# A nanobody against a YciI family protein

The target is a YciI family protein from Saccharomonospora, possibly a single domain of it: MYVVLLSYTAPQTEIDYRLPEHTDWLSRQYEHGLLLASGRRPGHEGEVLIARPVSLGKLEATVATDPLVLNDLVHHEIIEFSATRTGPELREVNEAVSH

The starting binder is a nanobody (VHH): EVQLQASGGGFVQPGGSLRLSCAASGSGFSRYSIGWFRQAPGKEREFVSAIGSAGENESYYADSVKGRFTISRDNSKNTVYLQMNSLRAEDTATYYCAPLSAPSGGRGALYWGQGTQVTVSS

Co-folded model of the target and the binder:
Amino acid sequence: MYVVLLSYTAPQTEIDYRLPEHTDWLSRQYEHGLLLASGRRPGHEGEVLIARPVSLGKLEATVATDPLVLNDLVHHEIIEFSATRTGPELREVNEAVSH
Amino acid sequence: EVQLQASGGGFVQPGGSLRLSCAASGSGFSRYSIGWFRQAPGKEREFVSAIGSAGENESYYADSVKGRFTISRDNSKNTVYLQMNSLRAEDTATYYCAPLSAPSGGRGALYWGQGTQVTVSS
């Protein structure tokens, strides 16, 4: 699984201007089954995305299409981890039971 | 850290072909996923293609270029190529290459170096 950290690097007014396009992008990633969850970080610092265990290259290419990334409004970081413990809502991505 | 330089642009007639190169300097080229992006005058930057560290088995394309463009990499030359066939006027843009993320454990950011101009016109 992955945690994608989006850190705002631009004024809030510029982020807000692109936010509708970013929201549409998020909806496509949920429709395509990439994202499990996403939300804003407190203090206007950015956003967090939680992604399924796809290949790293696929995740990187998909994140590169985010309007916030394309317009230099965020820096992003991708943290990979093995989801060996999950709550019941996330059983389908529990890597301990797929072995 | 990797530094990328795009080249190989030019003037071409519709239906023609060009090959772009993205040459790397610095270390760790084989670890990076590399993306091609483009921006036409008065338009926003868009994703074109990407290639992962596994090479052609890990390639991605925008729908607008799928079937016409082919991305490849040669790690021995620290270079990514974009072969562009069946070019159309709407492919006219400045083309950029960039790493898709920082190395593991670092902060990722796209860095937009100098681009190479592609002009498709009769």

Numbering runs sequentially along each chain and follows no antibody scheme. All structures and outcomes here are model predictions, not experimental results.

The site combines a helical surface, including target E60, A61, A64, V69 and L70, with a strand running from H75 to I78. The nanobody's framework covers the helical surface with F37, F47 and Y60, while its E44 and R45 form salt bridges with target R18 and D72. Its CDR loops reach target S55, G57, E60 and H76. Each mutant is compared with the working design, the best one up to that point.

## 1. A50F/A109E

Binder A50 in CDR2 grazes target A61, and A109 in CDR3 grazes target H75 and H76. Grafting A50F/A109E onto the working design greatly loosens its predicted grip. The model finds no reliable placement for the mutant. Either the ring or the carboxylate may fit badly, but their effects cannot be separated.

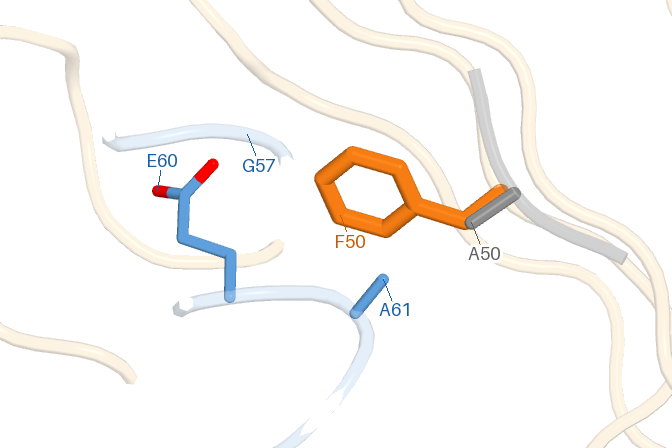
A50F beside target G57, E60 and A61, with the old side chain gray, the new one orange and target residues blue. Each close-up shows one of several predicted models, with close polar atoms joined by dashes; the description keeps to bonds found in a majority of the models.

## 2. E58I

Binder E58 in CDR2 hydrogen-bonds to target S55 and the backbone of G57. The predicted verdict on E58I is an impaired binder. Isoleucine only brushes S55, and binder G108 loses its backbone hydrogen bond with target H76. A hydrocarbon side chain probably suits this polar spot poorly.

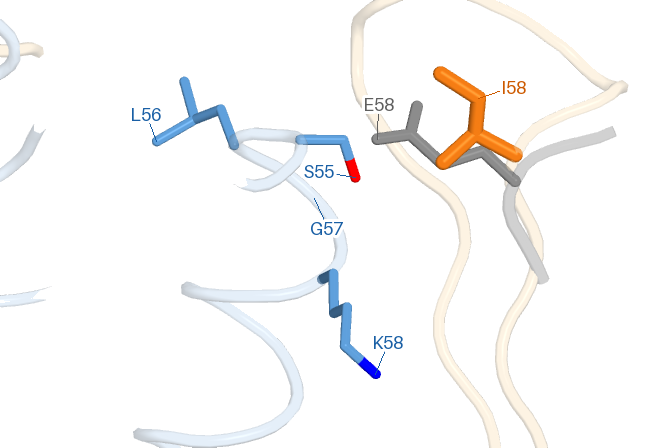
E58I with target S55, L56, G57 and K58.

## 3. G105R

Binder G105 in CDR3 lies just within reach of target E77. What G105R does to predicted binding is leave it about as it is. The arginine finds no lasting partner despite the nearby acid, suggesting that it faces solvent. The working design keeps glycine.

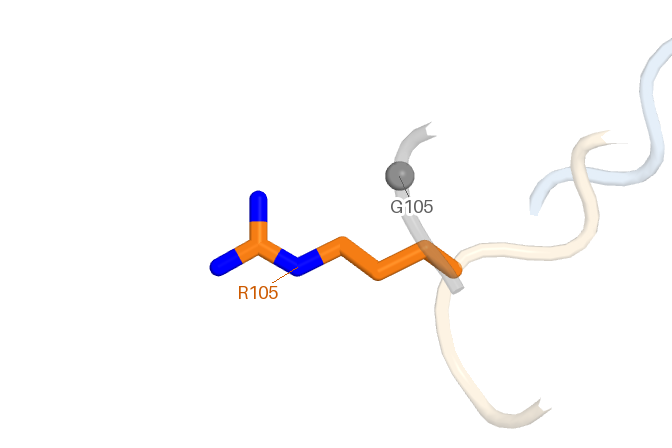
G105R, with no target residue close enough to draw.

## 4. S33R

Binder S33 in CDR1 hydrogen-bonds to target E60. Introducing S33R sharply loosens the modelled grip, and no convincing complex emerges. Arginine complements glutamate in charge, but is probably too long for a space that a serine hydroxyl already spans.

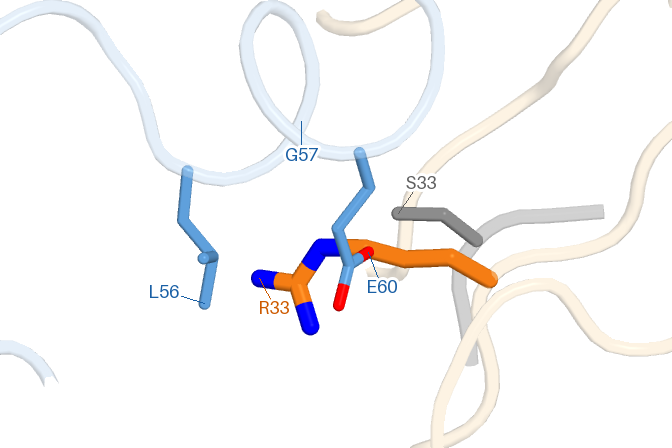
S33R with target L56, G57 and E60.

## 5. S33N/G108R

Binder S33 bonds to target E60, while G108 in CDR3 pairs backbone to backbone with target H76. The S33N/G108R mutant is predicted to be a severely impaired binder. Its position on the target is unresolved. Asparagine may be too bulky to replace serine, although the arginine could also contribute.

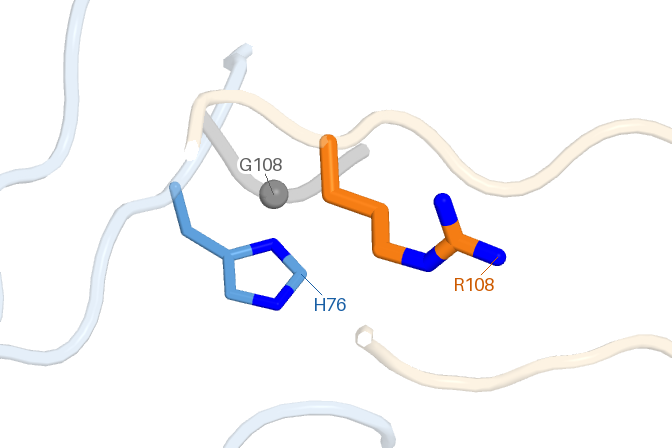
G108R with target H76.

## 6. L100F

Binder L100 in CDR3 rests against target E60, and its backbone hydrogen-bonds to target H76. L100F is computed to weaken binding greatly, leaving no dependable docking arrangement. Both side chains are hydrophobic, so the likely difficulty is the size and shape of the rigid ring.

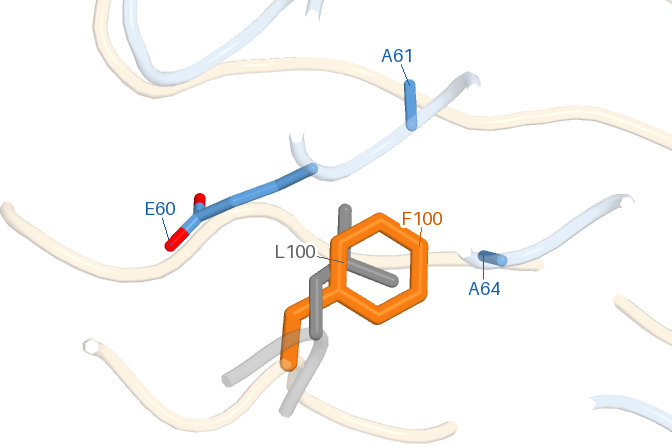
L100F with target E60, A61 and A64.

## 7. S104G/A109G

In the binder's CDR3, S104 has no persistent target contact and A109 skims target H75 and H76. Grafting S104G/A109G onto the working design improves its predicted grip. Neither glycine holds the target, and binder E58 loses its bond to the target G57 backbone, so contacts do not explain the gain. Added backbone freedom may help the loop settle. Both mutations are carried forward, with neither individually credited.

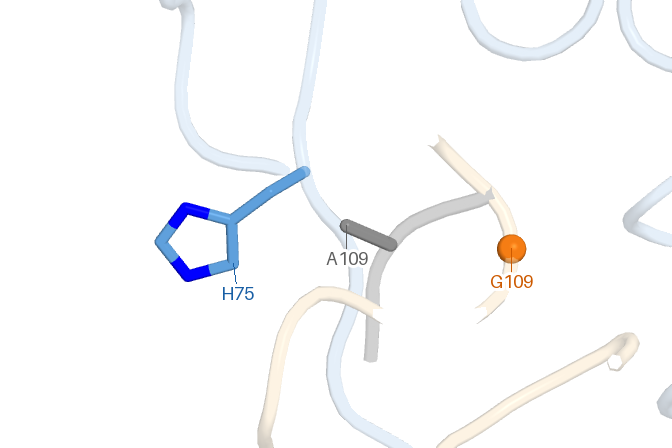
A109G with target H75.

## 8. S33K/L110H

Binder S33 bonds to target E60, and L110 in CDR3 lightly touches target V69 and D72. The computed verdict on S33K/L110H is a greatly impaired binder, which the model cannot place with assurance. Lysine may crowd E60 as arginine seems to, while histidine brings polarity near a valine. Either could be responsible.

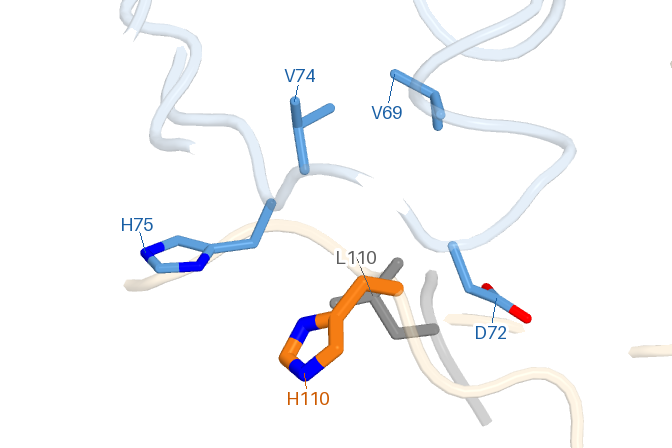
L110H with target V69, D72, V74 and H75.

## 9. L100F

In the glycine-bearing working design, binder L100 still lies against target E60 and bonds through its backbone to H76. Here L100F weakens predicted binding by a wide margin. The ring contacts target E60, A61 and A64, but the H76 bond disappears, as does the bond from binder R45 to the target L70 backbone. The larger side chain appears to displace its neighbours.

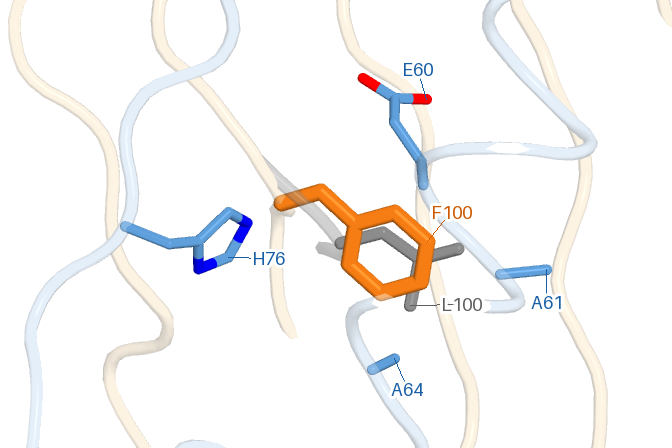
L100F with target E60, A61, A64 and H76.

## 10. G108H

Binder G108 makes no consistent target contact in the current working design. Adding G108H tightens the modelled grip. Histidine lies against target H76 and hydrogen-bonds to it through the main chain, restoring the backbone pairing seen at the start. Binder W112 loses its packing against target D72, but anchoring CDR3 to the strand probably outweighs that. The mutation is kept.

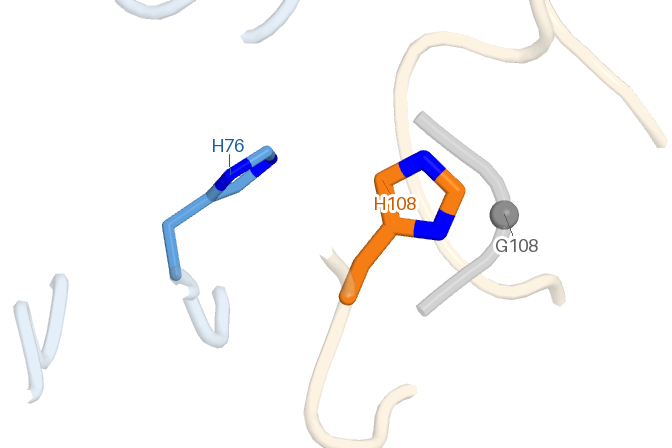
G108H with target H76, the old binder laid onto the new pose.

## 11. L100F

With H108 in place, binder L100 retains its contacts with target E60 and H76. The prediction for L100F is a badly impaired binder with no settled position on the target. Failure in three backgrounds suggests that the ring itself is the obstacle.

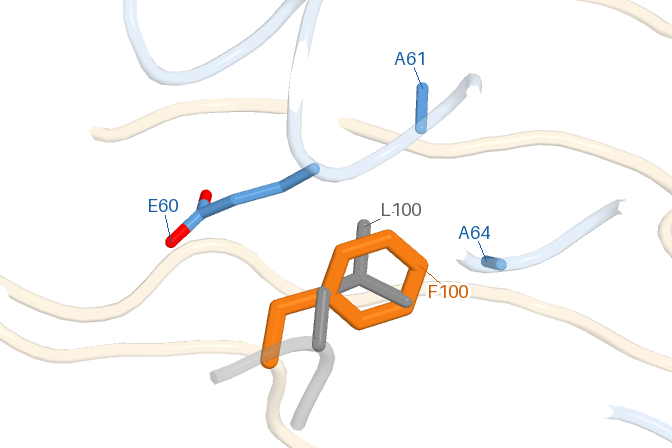
L100F with target E60, A61 and A64.

## 12. L110M

Binder L110 sits against target V69. What L110M does to predicted binding is strengthen it. Methionine keeps the V69 contact, and binder W112 regains its packing against target D72, although H108 gives up a hydrogen bond to target H76. An unbranched, flexible chain may fit this hydrophobic spot more easily. M110 joins the working design.

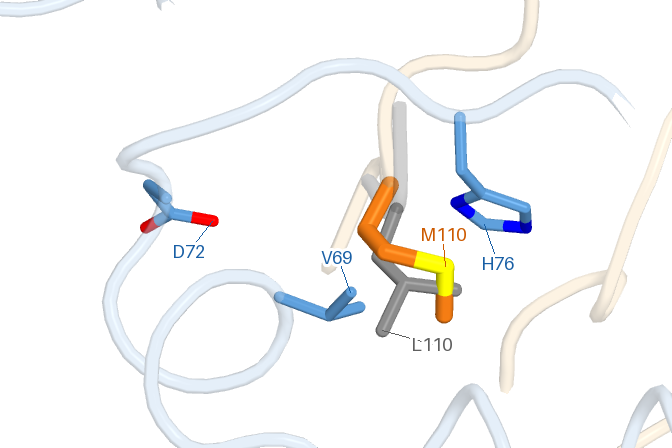
L110M with target V69, D72 and H76.

## 13. E58D

Binder E58 now only grazes target S55. Grafting E58D onto the working design leaves its predicted grip essentially unchanged. Aspartate skims target S55, G57 and K58, while binder W112 loses its packing against target D72. Acid length seems to matter little here, and E58 stays.

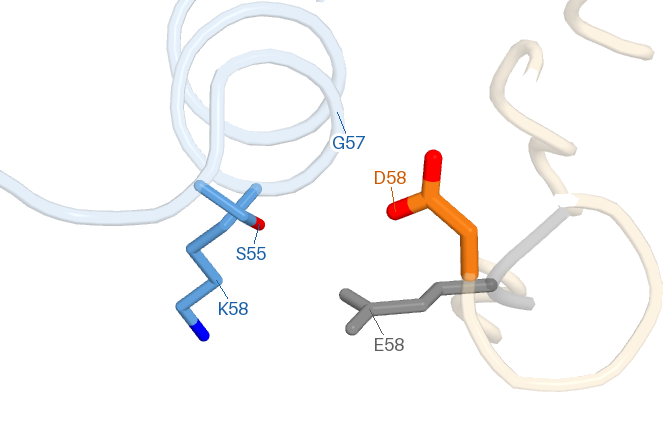
E58D with target S55, G57 and K58.

## 14. L100G

Binder L100 bridges target E60, by packing, and H76, through its backbone. The modelled verdict on L100G is a far poorer binder, with no trustworthy complex. Removing the side chain probably leaves a gap and loosens CDR3, so too little bulk appears as harmful as too much.

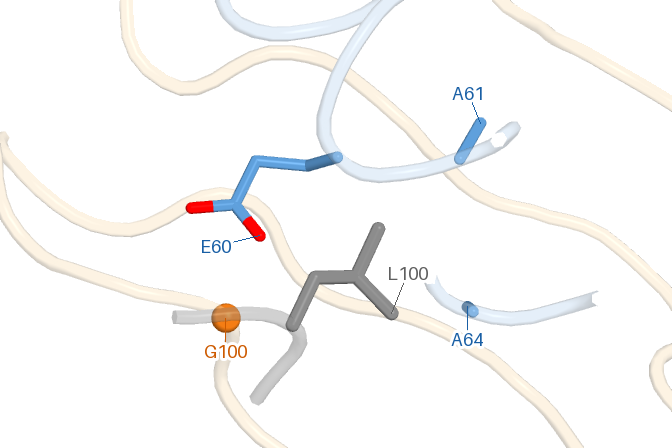
L100G with target E60, A61 and A64.

## 15. E56Q

Binder E56 in CDR2 hydrogen-bonds to the backbone of target G57. E56Q leaves computed binding roughly as it is. Glutamine makes no stable target contact, which suggests that the bond contributes little. The working design retains E56.

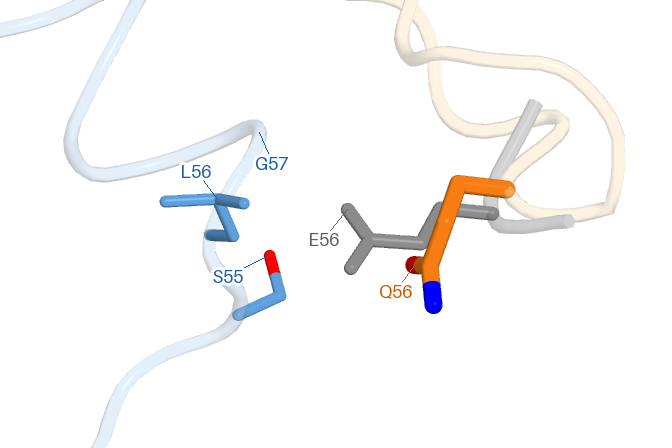
E56Q with target S55, L56 and G57.

## 16. S101W/G109L

In the binder's CDR3, S101 contacts and hydrogen-bonds to target E60, while G109 brushes target H75. Introducing S101W/G109L loosens the predicted grip. Tryptophan lies against target L56, E60 and I78, leucine meets H75, and binder E58 regains its bond to the target G57 backbone. However, the serine's bond to E60 is gone, as is binder W112's packing against target D72. The added hydrophobic contact apparently fails to repay these losses, though neither mutation is tested alone.

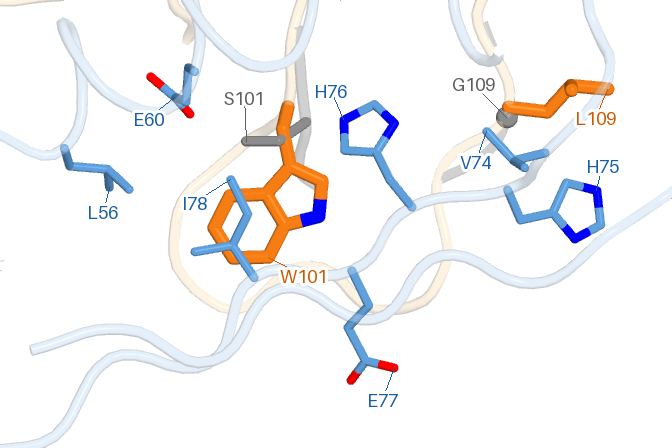
S101W/G109L with target L56, E60, H75, H76 and I78.

## 17. S33I

Binder S33 still offers its hydroxyl to target E60. The S33I mutant is predicted to be a heavily impaired binder. Isoleucine presses against E60 but cannot hydrogen-bond to it. Binder L100 gains contact with target A64 and H108 recovers a bond to target H76, while W112 loses its packing against target D72. Covering a carboxylate with hydrocarbon is probably costly, and the other substitutions here suggest that small size matters too.

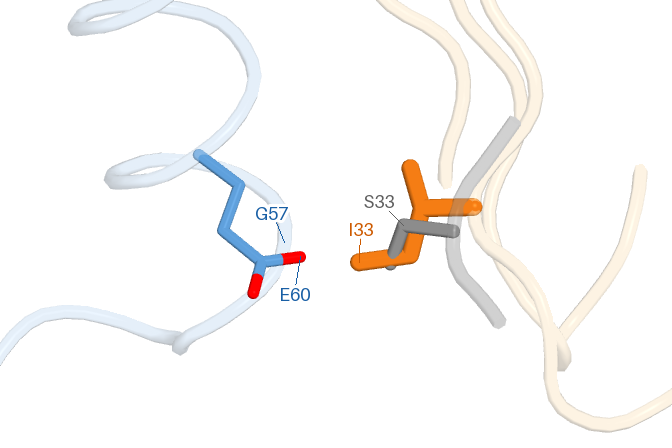
S33I with target G57 and E60.

## 18. A50G

Binder A50 makes slight contact with target A61. A50G has little effect on predicted binding. Glycine loses that contact, while binder F47 gains one with target A64. The methyl group seems dispensable, but removing it offers no clear advantage, so A50 remains.

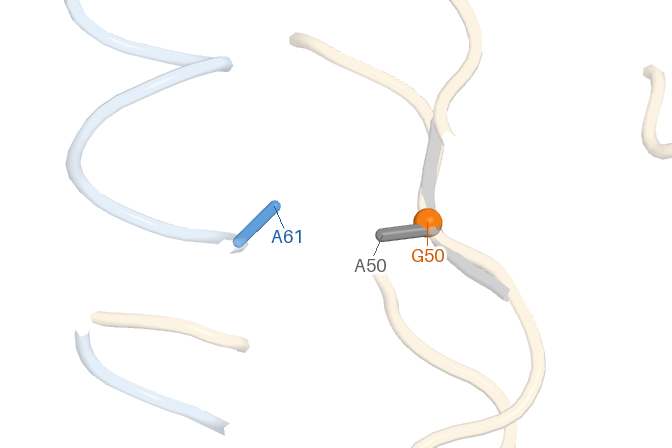
A50G with target A61.

## 19. L100N/G106E

Binder L100 holds target E60 and H76, and G106 in CDR3 grazes target H76 and E77. Grafting L100N/G106E onto the working design greatly loosens its predicted grip, and the model settles on no clear arrangement. Asparagine sacrifices leucine's hydrophobic surface, and the new glutamate may be repelled by E77. The two effects cannot be told apart.

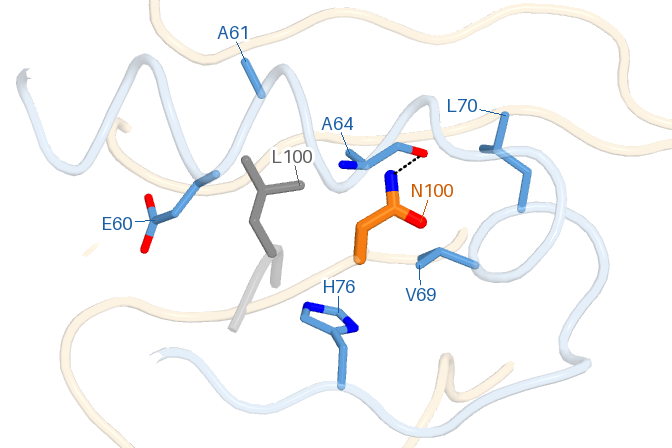
L100N with target E60, A61, A64, V69, L70 and H76.

## What the target wants

The best design overall is the mutant from trial 12, carrying S104G/G108H/A109G/L110M: EVQLQASGGGFVQPGGSLRLSCAASGSGFSRYSIGWFRQAPGKEREFVSAIGSAGENESYYADSVKGRFTISRDNSKNTVYLQMNSLRAEDTATYYCAPLSAPGGGRHGMYWGQGTQVTVSS

It is predicted to bind far better than the starting nanobody, and its interface is modelled with confidence.

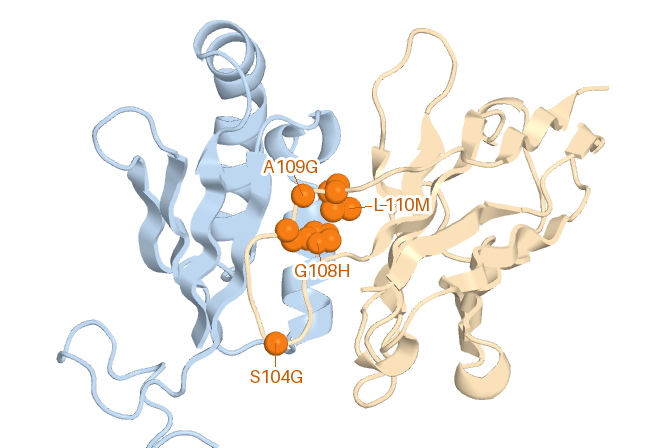
The whole final complex, with the target pale blue, the binder pale orange and side chains that differ from the start as orange spheres.

Around target E60, the predictions favor a close fit: small hydroxyl side chains at binder positions 33 and 101, and leucine at 100. The evidence is strongest for S33 and L100, where every mutant fares far worse. Long cations or a branched hydrocarbon at 33 are best avoided, as are an aromatic ring or glycine at 100.

Along the target's strand, they favor histidine at binder 108 against H76, with glycines at 104 and 109, which are supported only as a pair. Binder R107 also contacts and hydrogen-bonds to target H75 in the final model. Beside target V69, the flexible methionine at binder 110 is preferred to leucine.

The unchanged framework supplies the rest. Binder F37, F47 and Y60 cover the helical surface, E44 pairs with target R18, and R45 and W112 hold target D72, though none of these is tested by mutation. Binder positions 50, 56 and 105 tolerate the single changes tried, and 58 accepts either acid but disfavors isoleucine. Overall, the predictions favor refining the fit of CDR3 while preserving the hydrogen bonds to target E60 and H76.